Interviewer: The target is a bacterial BrnT family toxin: MDDGSFQWDGDKAARNVAVHGITFETARSVFRDPFALEWTDTREAYGEERYVILGMVENRLLYVVYTLRGEAIRIISARGAEPQERRRYHDDNA

The starting nanobody, numbered sequentially like the target, is: EVQLVESGGGVVQPGGSLRLSCAASGFSIKDYAMSWVRQAPGKGPEWVSSIGIPERIKLYADSVKGRFTISRDNSKNTLYLQMNSLRPEDTALYYCAKEVGRRGVLDYSSQGTLVTVSS

A model of the two together, with the target as the first chain:
Amino acid sequence: MDDGSFQWDGDKAARNVAVHGITFETARSVFRDPFALEWTDTREAYGEERYVILGMVENRLLYVVYTLRGEAIRIISARGAEPQERRRYHDDNA
Amino acid sequence: EVQLVESGGGVVQPGGSLRLSCAASGFSIKDYAMSWVRQAPGKGPEWVSSIGIPERIKLYADSVKGRFTISRDNSKNTLYLQMNSLRPEDTALYYCAKEVGRRGVLDYSSQGTLVTVSS
């Protein structure tokens, strides 16, 4: 899928639904959370930098991995947050 | 050492404009969501605006939509807040922050820059 603002691989999107129950259509709304946390994933450096956004969509906290293709956001994976990630988002102060 | 230095505040009349700057050092602002937060006298911190890692992702509090514009210049490692149509209720100490947080106060907050809007 490519609408100029967001992109993704159709096979990865289908696998993401099968594994995590989350559509990339839903995941794109994570960028509307003003309290989302974002950072660069520096653990992997294959060709492109990868970024993480951790944010709330419809009362679910999502962990979304993406890369940038020009102005477009390319979603790579989306899953529910794990307990440590929830603590970081809500009350993580240390 | 991570540092954020705000500037551009001042005293303006209602309806006036100011442009705030936030010069960052010790990290690259392109790699993080960046935010403006303000604190009026006797009140808690209030989130104003954020810019995501993708620059086109810009978010605003309802109280400032249509009047304020967040931007950044990655080559200068500097975050901006263009404030137009200023109102007395915009009077506050303005801080930039490295993360968007419901917590209000972020670890990398600096001394801020004071904006006073009075007739």
């Amino acid at each position: 899928m490519d609408d100029g603002s967001f992109q993704w691989d159709g096979d990865k999107a289908a696998r993401n639904v099968a594994v995590h129950g989350i559509t990339f259509e839903t995941a794109r709304s994570v960028f509307r959370d003003p309290f989302a946390l974002e950072w660069t994933d520096t653990r992997e450096a294959y060709g492109e930098e990868r970024y993480v956004i951790l944010g709330m969509v419809e009362n679910r906290l999502l962990y979304v991995v993406y890369t940038l293709r020009g102005e477009a956001i390319r979603i790579i994976s989306a899953r529910g947050a794990e307990p440590q990630e929830r603590r970081r988002y809500h009350d993580d102060n240390a | 050492e991570v540092q954020l230095v705000e500037s551009g505040g001042g005293v303006v009349q209602p309806g006036g404009s100011l442009r705030l700057s936030c010069a960052a050092s010790g990290f690259s602002i392109k790699d993080y969501a960046m935010s403006w937060v303000r604190q009026a006298p006797g009140k808690g911190p209030e989130w104003v605006s954020s810019i995501g890692i993708p620059e086109r992702i810009k978010l605003y509090a309802d109280s400032v939509k249509g009047r304020f514009t967040i931007s950044r210049d990655n080559s200068k490692n500097t975050l901006y807040l263009q404030m137009n149509s200023l109102r007395p209720e915009d009077t506050a100490l303005y801080y930039c922050a490295k993360e968007v947080g419901r917590r209000g106060v972020l670890d990398y907050s600096s001394q801020g820059t004071l904006v006073t809007v009075s007739s």

Designer: Every structure and binding effect here is computed, not measured.

Interviewer: What would you expect the binder substitutions R56T and V100E to do to binding?

Designer: Probably weaken it. R56 hydrogen-bonds to the backbone of target S5 and E71, while V100 only grazes target P34 through L37. The variant cannot be placed reliably, and neither substitution can be blamed alone.

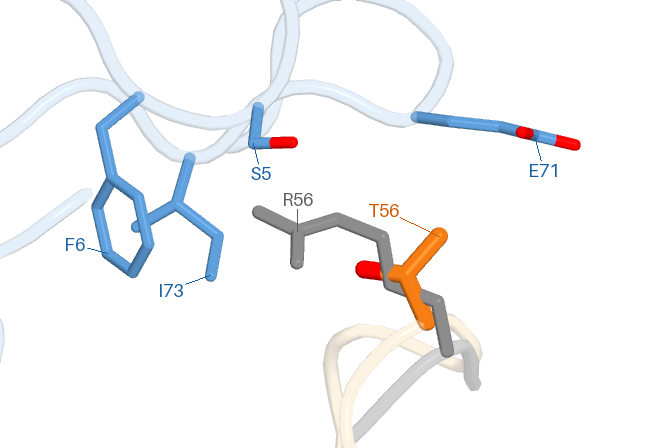
R56T, with the old side chain gray, the new one orange, and target S5, F6, E71 and I73 blue. Throughout, dashed lines are the polar contacts of just the one model drawn; the text counts only contacts that most of the models share.

Interviewer: Suppose someone swaps in R56N alone. Is that an upgrade?

Designer: No, a predicted downgrade, again without a dependable pose. Asparagine may be too short to replace both of arginine's backbone bonds.

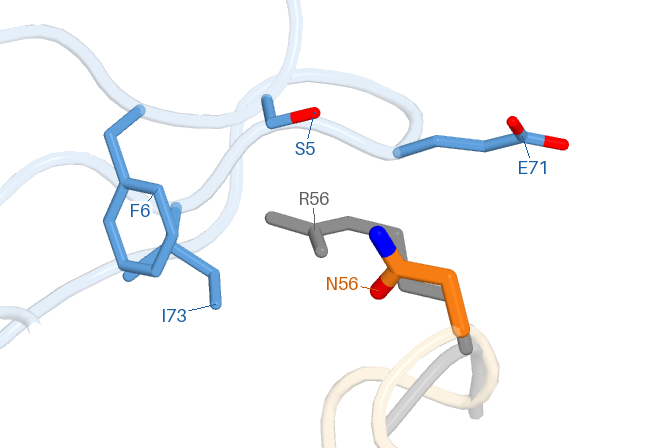
R56N beside target S5, F6, E71 and I73.

Interviewer: Is D31Y harmful or helpful?

Designer: Neither, in the predictions. Tyrosine removes a negative charge near target E49 but only brushes the surface. Elsewhere, binder R102 gains a backbone bond to target D92, while binder E99 approaches that same acid, perhaps cancelling any benefit. The starting design stays.

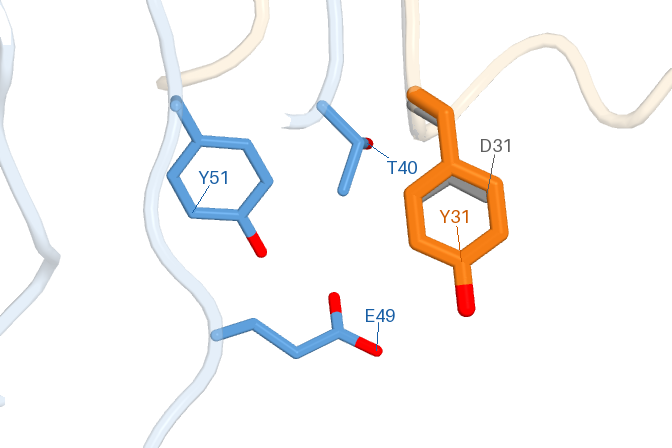
D31Y near target T40, E49 and Y51.

Interviewer: What is the expected affinity change for R56S with R102F?

Designer: A decrease. This removes both the arginine bonding to target S5 and E71 and the one resting on target F35. No trustworthy pose emerges, and the two effects cannot be separated.

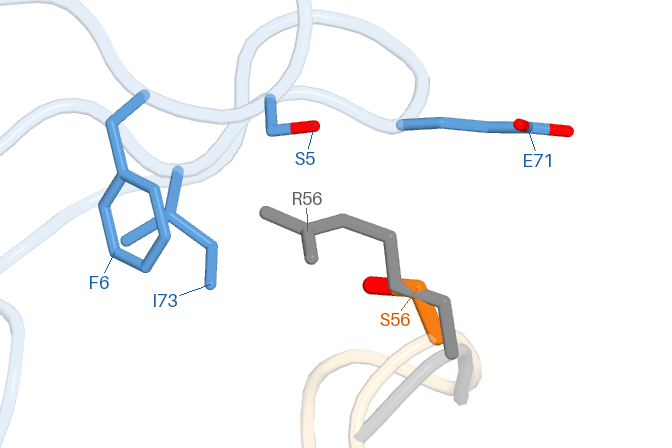
R56S beside target S5, F6, E71 and I73.

Interviewer: With R56Y and R103K, does the binder hold on as well?

Designer: No, its predicted hold is far weaker, and its placement uncertain. R103 only skims target H90, D92 and N93, so losing R56's bonds seems the likelier cause, though this round doesn't isolate it.

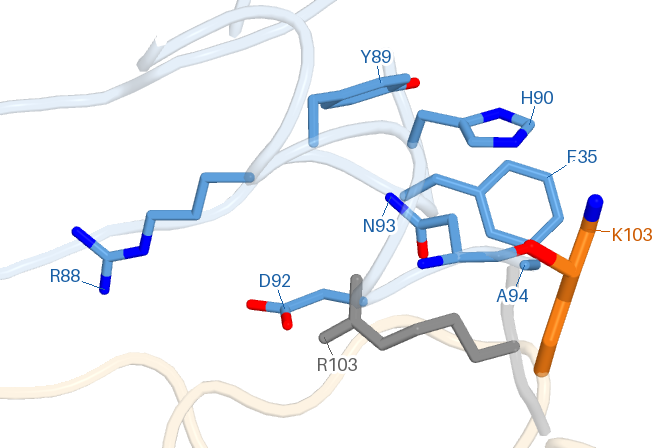
R103K near target residues including H90, D92 and N93.

Interviewer: Would I57F count as affinity-maturing?

Designer: No, it erodes predicted affinity. I57 nestles against target F31 and I73. Phenylalanine yields no reliable pose; although also hydrophobic, its ring may be too bulky there.

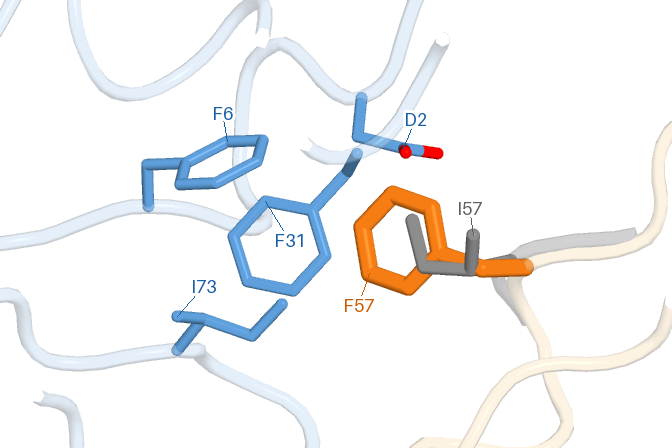
I57F among target D2, F6, F31 and I73.

Interviewer: What would you expect P54A with L59Y to do to binding?

Designer: Probably strengthen it, and both enter the running best. P54 contacts target F31, Y66, L68 and I73, whereas alanine keeps only I73. L59 lies against target R32 and P34; tyrosine covers F31 through P34 and hydrogen-bonds to F31's backbone. That plausibly outweighs the lost packing, but this round cannot divide the credit.

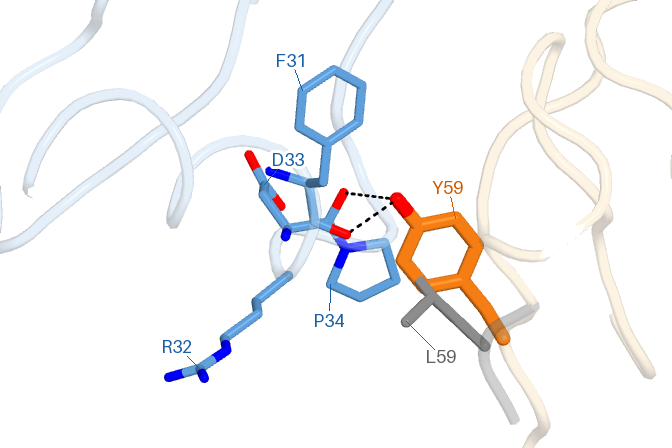
L59Y against target F31 through P34.

Interviewer: Suppose D31H goes in next. Is that an upgrade?

Designer: Yes, a computed upgrade, and it is kept. Aspartate here grazes target T40 and Y51, and histidine grazes W39, T40 and E49. Such faint contacts don't explain the gain.

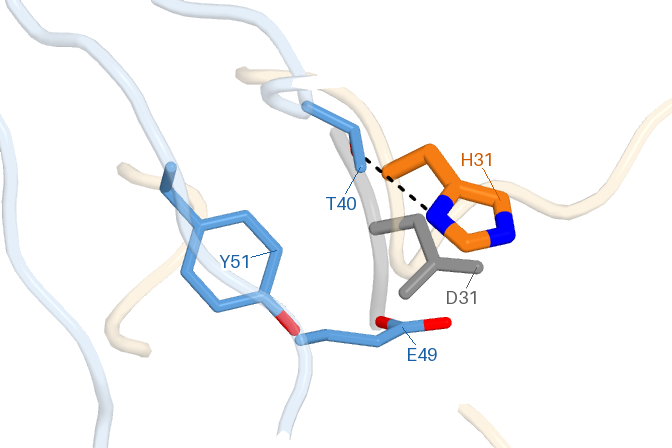
D31H near target T40, E49 and Y51.

Interviewer: Is G52E harmful or helpful?

Designer: Very harmful, the prediction suggests. G52 sits just within reach of target E38. The variant has no dependable pose, but glutamate would presumably bring two negative charges together.

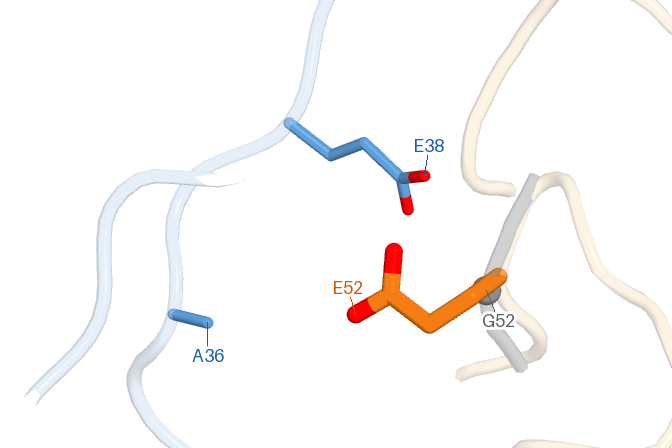
G52E beside target A36 and E38.

Interviewer: What affinity change is expected for G52D with R102Y?

Designer: A large decrease, with no reliable placement. Another acid near target E38 may be repelled. The binder also gives up R102, which leans on target F35 and makes a backbone hydrogen bond with N93. Either substitution could contribute.

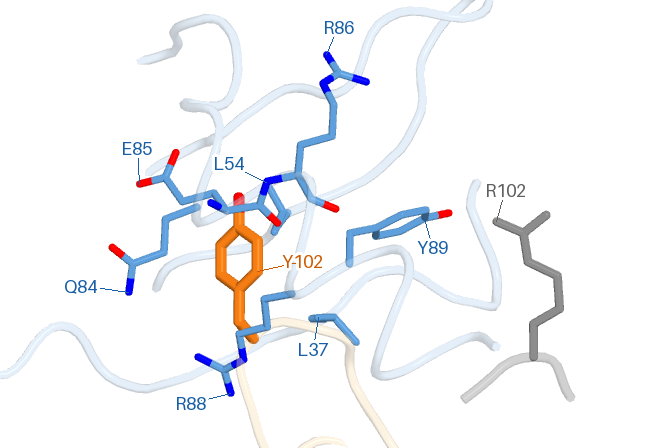
R102Y laid onto the earlier design's pose, near target residues including L37, R88 and Y89.

Interviewer: Does the reversion Y59L hold on as well as the running best?

Designer: No, it is predicted to hold less well. Leucine contacts target R32 and P34 but loses the packing and backbone bond at F31. New contacts from binder A33 and V100 to target E38 and F35, respectively, apparently don't compensate. This isolates tyrosine's value.

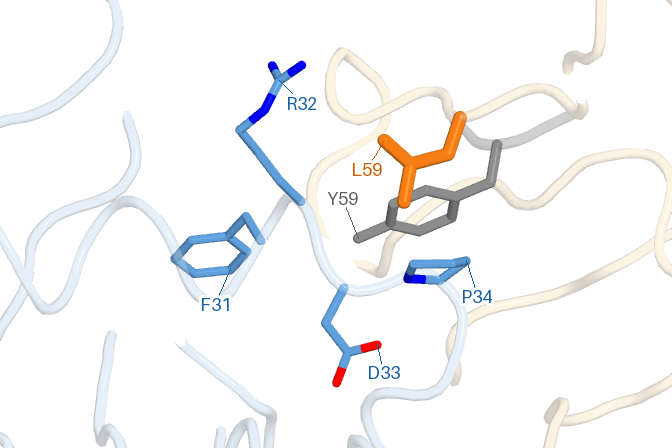
Y59L against target F31 through P34.

Interviewer: Would R56N together with Y59L mature affinity?

Designer: No, computed affinity falls sharply. Besides the loss of tyrosine's bond, asparagine keeps the link to target E71 but lets go of S5. The drop exceeds that for Y59L alone, suggesting R56 matters in this pose.

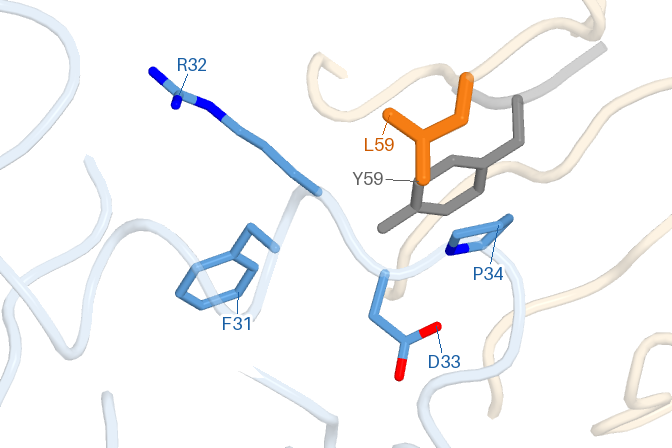
Y59L beside target F31, R32, D33 and P34.

Interviewer: What would you expect R103K alone to do to binding?

Designer: Probably nothing. Arginine brushes target N93, while lysine meets A94 and bonds to its backbone. An added hydrogen bond need not bring a net gain, and the running best keeps R103.

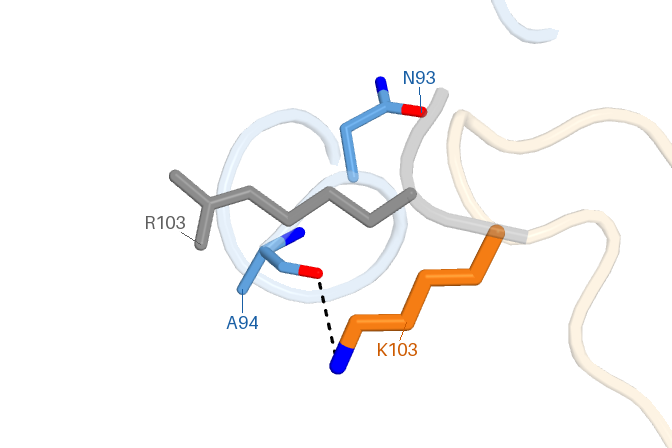
R103K near target N93 and A94.

Interviewer: Suppose someone combines Y59L with L106F. Is that an upgrade?

Designer: No, a modelled downgrade. Neither residue at binder position 106 steadily touches the target. Binder A33 gains contact with target E38, but the bond to target F31 disappears again, so Y59L is the likely cause.

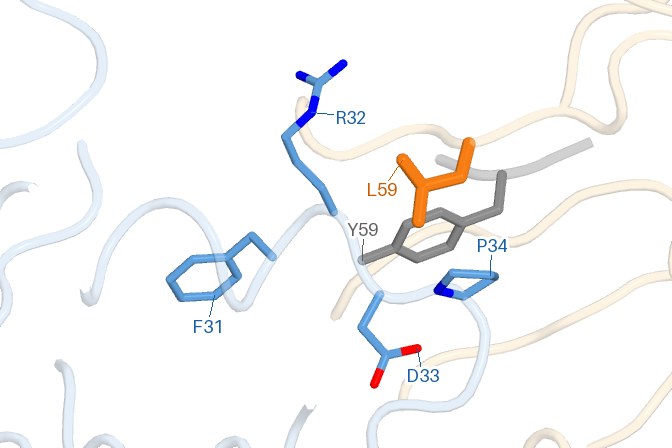
Y59L alongside target F31 through P34.

Interviewer: Is G52R with R56T harmful or helpful?

Designer: Helpful, by prediction, and both join the running best. Where glycine hardly reaches target E38, arginine forms a salt bridge with it, lies against target A36 and I53, and hydrogen-bonds to the backbone of D33, P34 and A36. That suggests the acids at position 52 suffer from charge rather than size.

The pose shifts, binder Y59 stops packing against target F31, and T56 merely brushes target E71. R52's network plausibly makes R56's bonds dispensable, though neither substitution is tried alone.

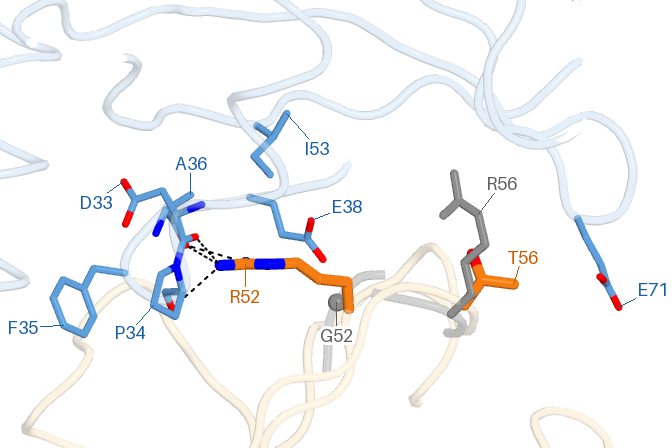
G52R and R56T with target D33 through A36, E38, I53 and E71.

Interviewer: What is the expected affinity change for Y59K?

Designer: A large decrease. Tyrosine bonds to target F31's backbone and rests on D33 and P34, whereas lysine scarcely reaches P34. Binder R52 also loses its bonds to target P34 and A36, so the ring may help seat that arginine. Y59 stays.

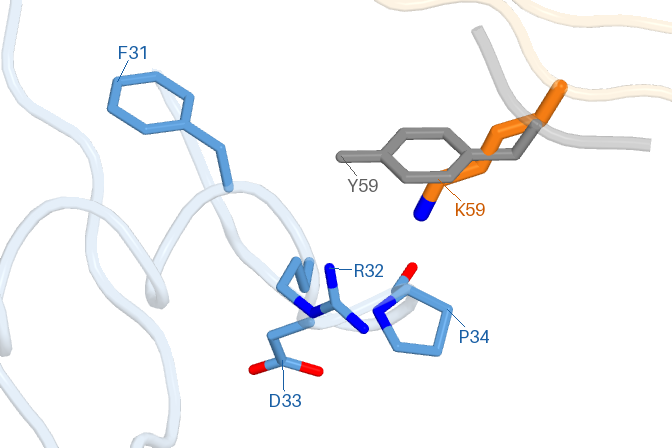
Y59K against target F31 through P34.

Interviewer: Does the G104R variant hold on as well as before?

Designer: Yes, and even better in the prediction, so it is kept. Neither glycine nor arginine here has a lasting target contact. However, binder R102 gains hydrogen bonds to the backbone of target F35 and Y89 and packing against L37. The effect looks indirect, perhaps through the shape of the binder's loop.

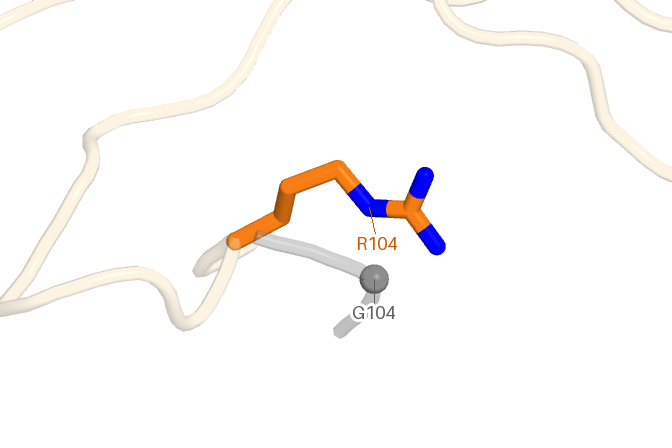
G104R, with the old binder laid onto the new pose and no target residue close enough to draw.

Interviewer: Which design is best overall?

Designer: The one carrying D31H, G52R, P54A, R56T, L59Y and G104R. It is predicted to bind far better than the start, with a confidently modelled interface: EVQLVESGGGVVQPGGSLRLSCAASGFSIKHYAMSWVRQAPGKGPEWVSSIRIAETIKYYADSVKGRFTISRDNSKNTLYLQMNSLRPEDTALYYCAKEVGRRRVLDYSSQGTLVTVSS

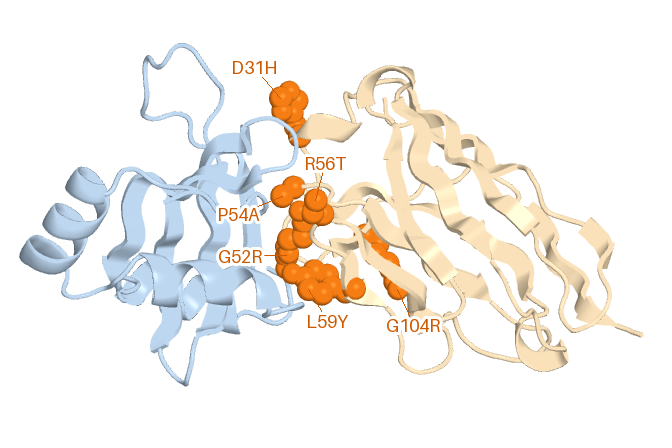
The final complex, with the target pale blue, the binder pale orange and side chains that differ from the start as orange spheres.

Interviewer: So what does this target want from a binder?

Designer: The predictions favor side chains that hydrogen-bond to its exposed backbone from F31 to A36. On the binder, that means arginine at 52, which also pairs with target E38, and tyrosine at 59, whose ring lies on target P34. Binder R102 adds bonds to the backbone of target F35, Y89, D91 and A94.

They also favor modest hydrophobic side chains alongside. Binder I53 sits against target E38 and Y51, with a backbone hydrogen bond to E38, while binder A54 and I57 share target I73, and I57 also reaches F31. Histidine at binder 31 and arginine at 104 help without firm contacts of their own.

The predictions disfavor acids at binder 52, phenylalanine at 57, and leucine or lysine at 59. Replacing R56 fares well only when R52 comes with it.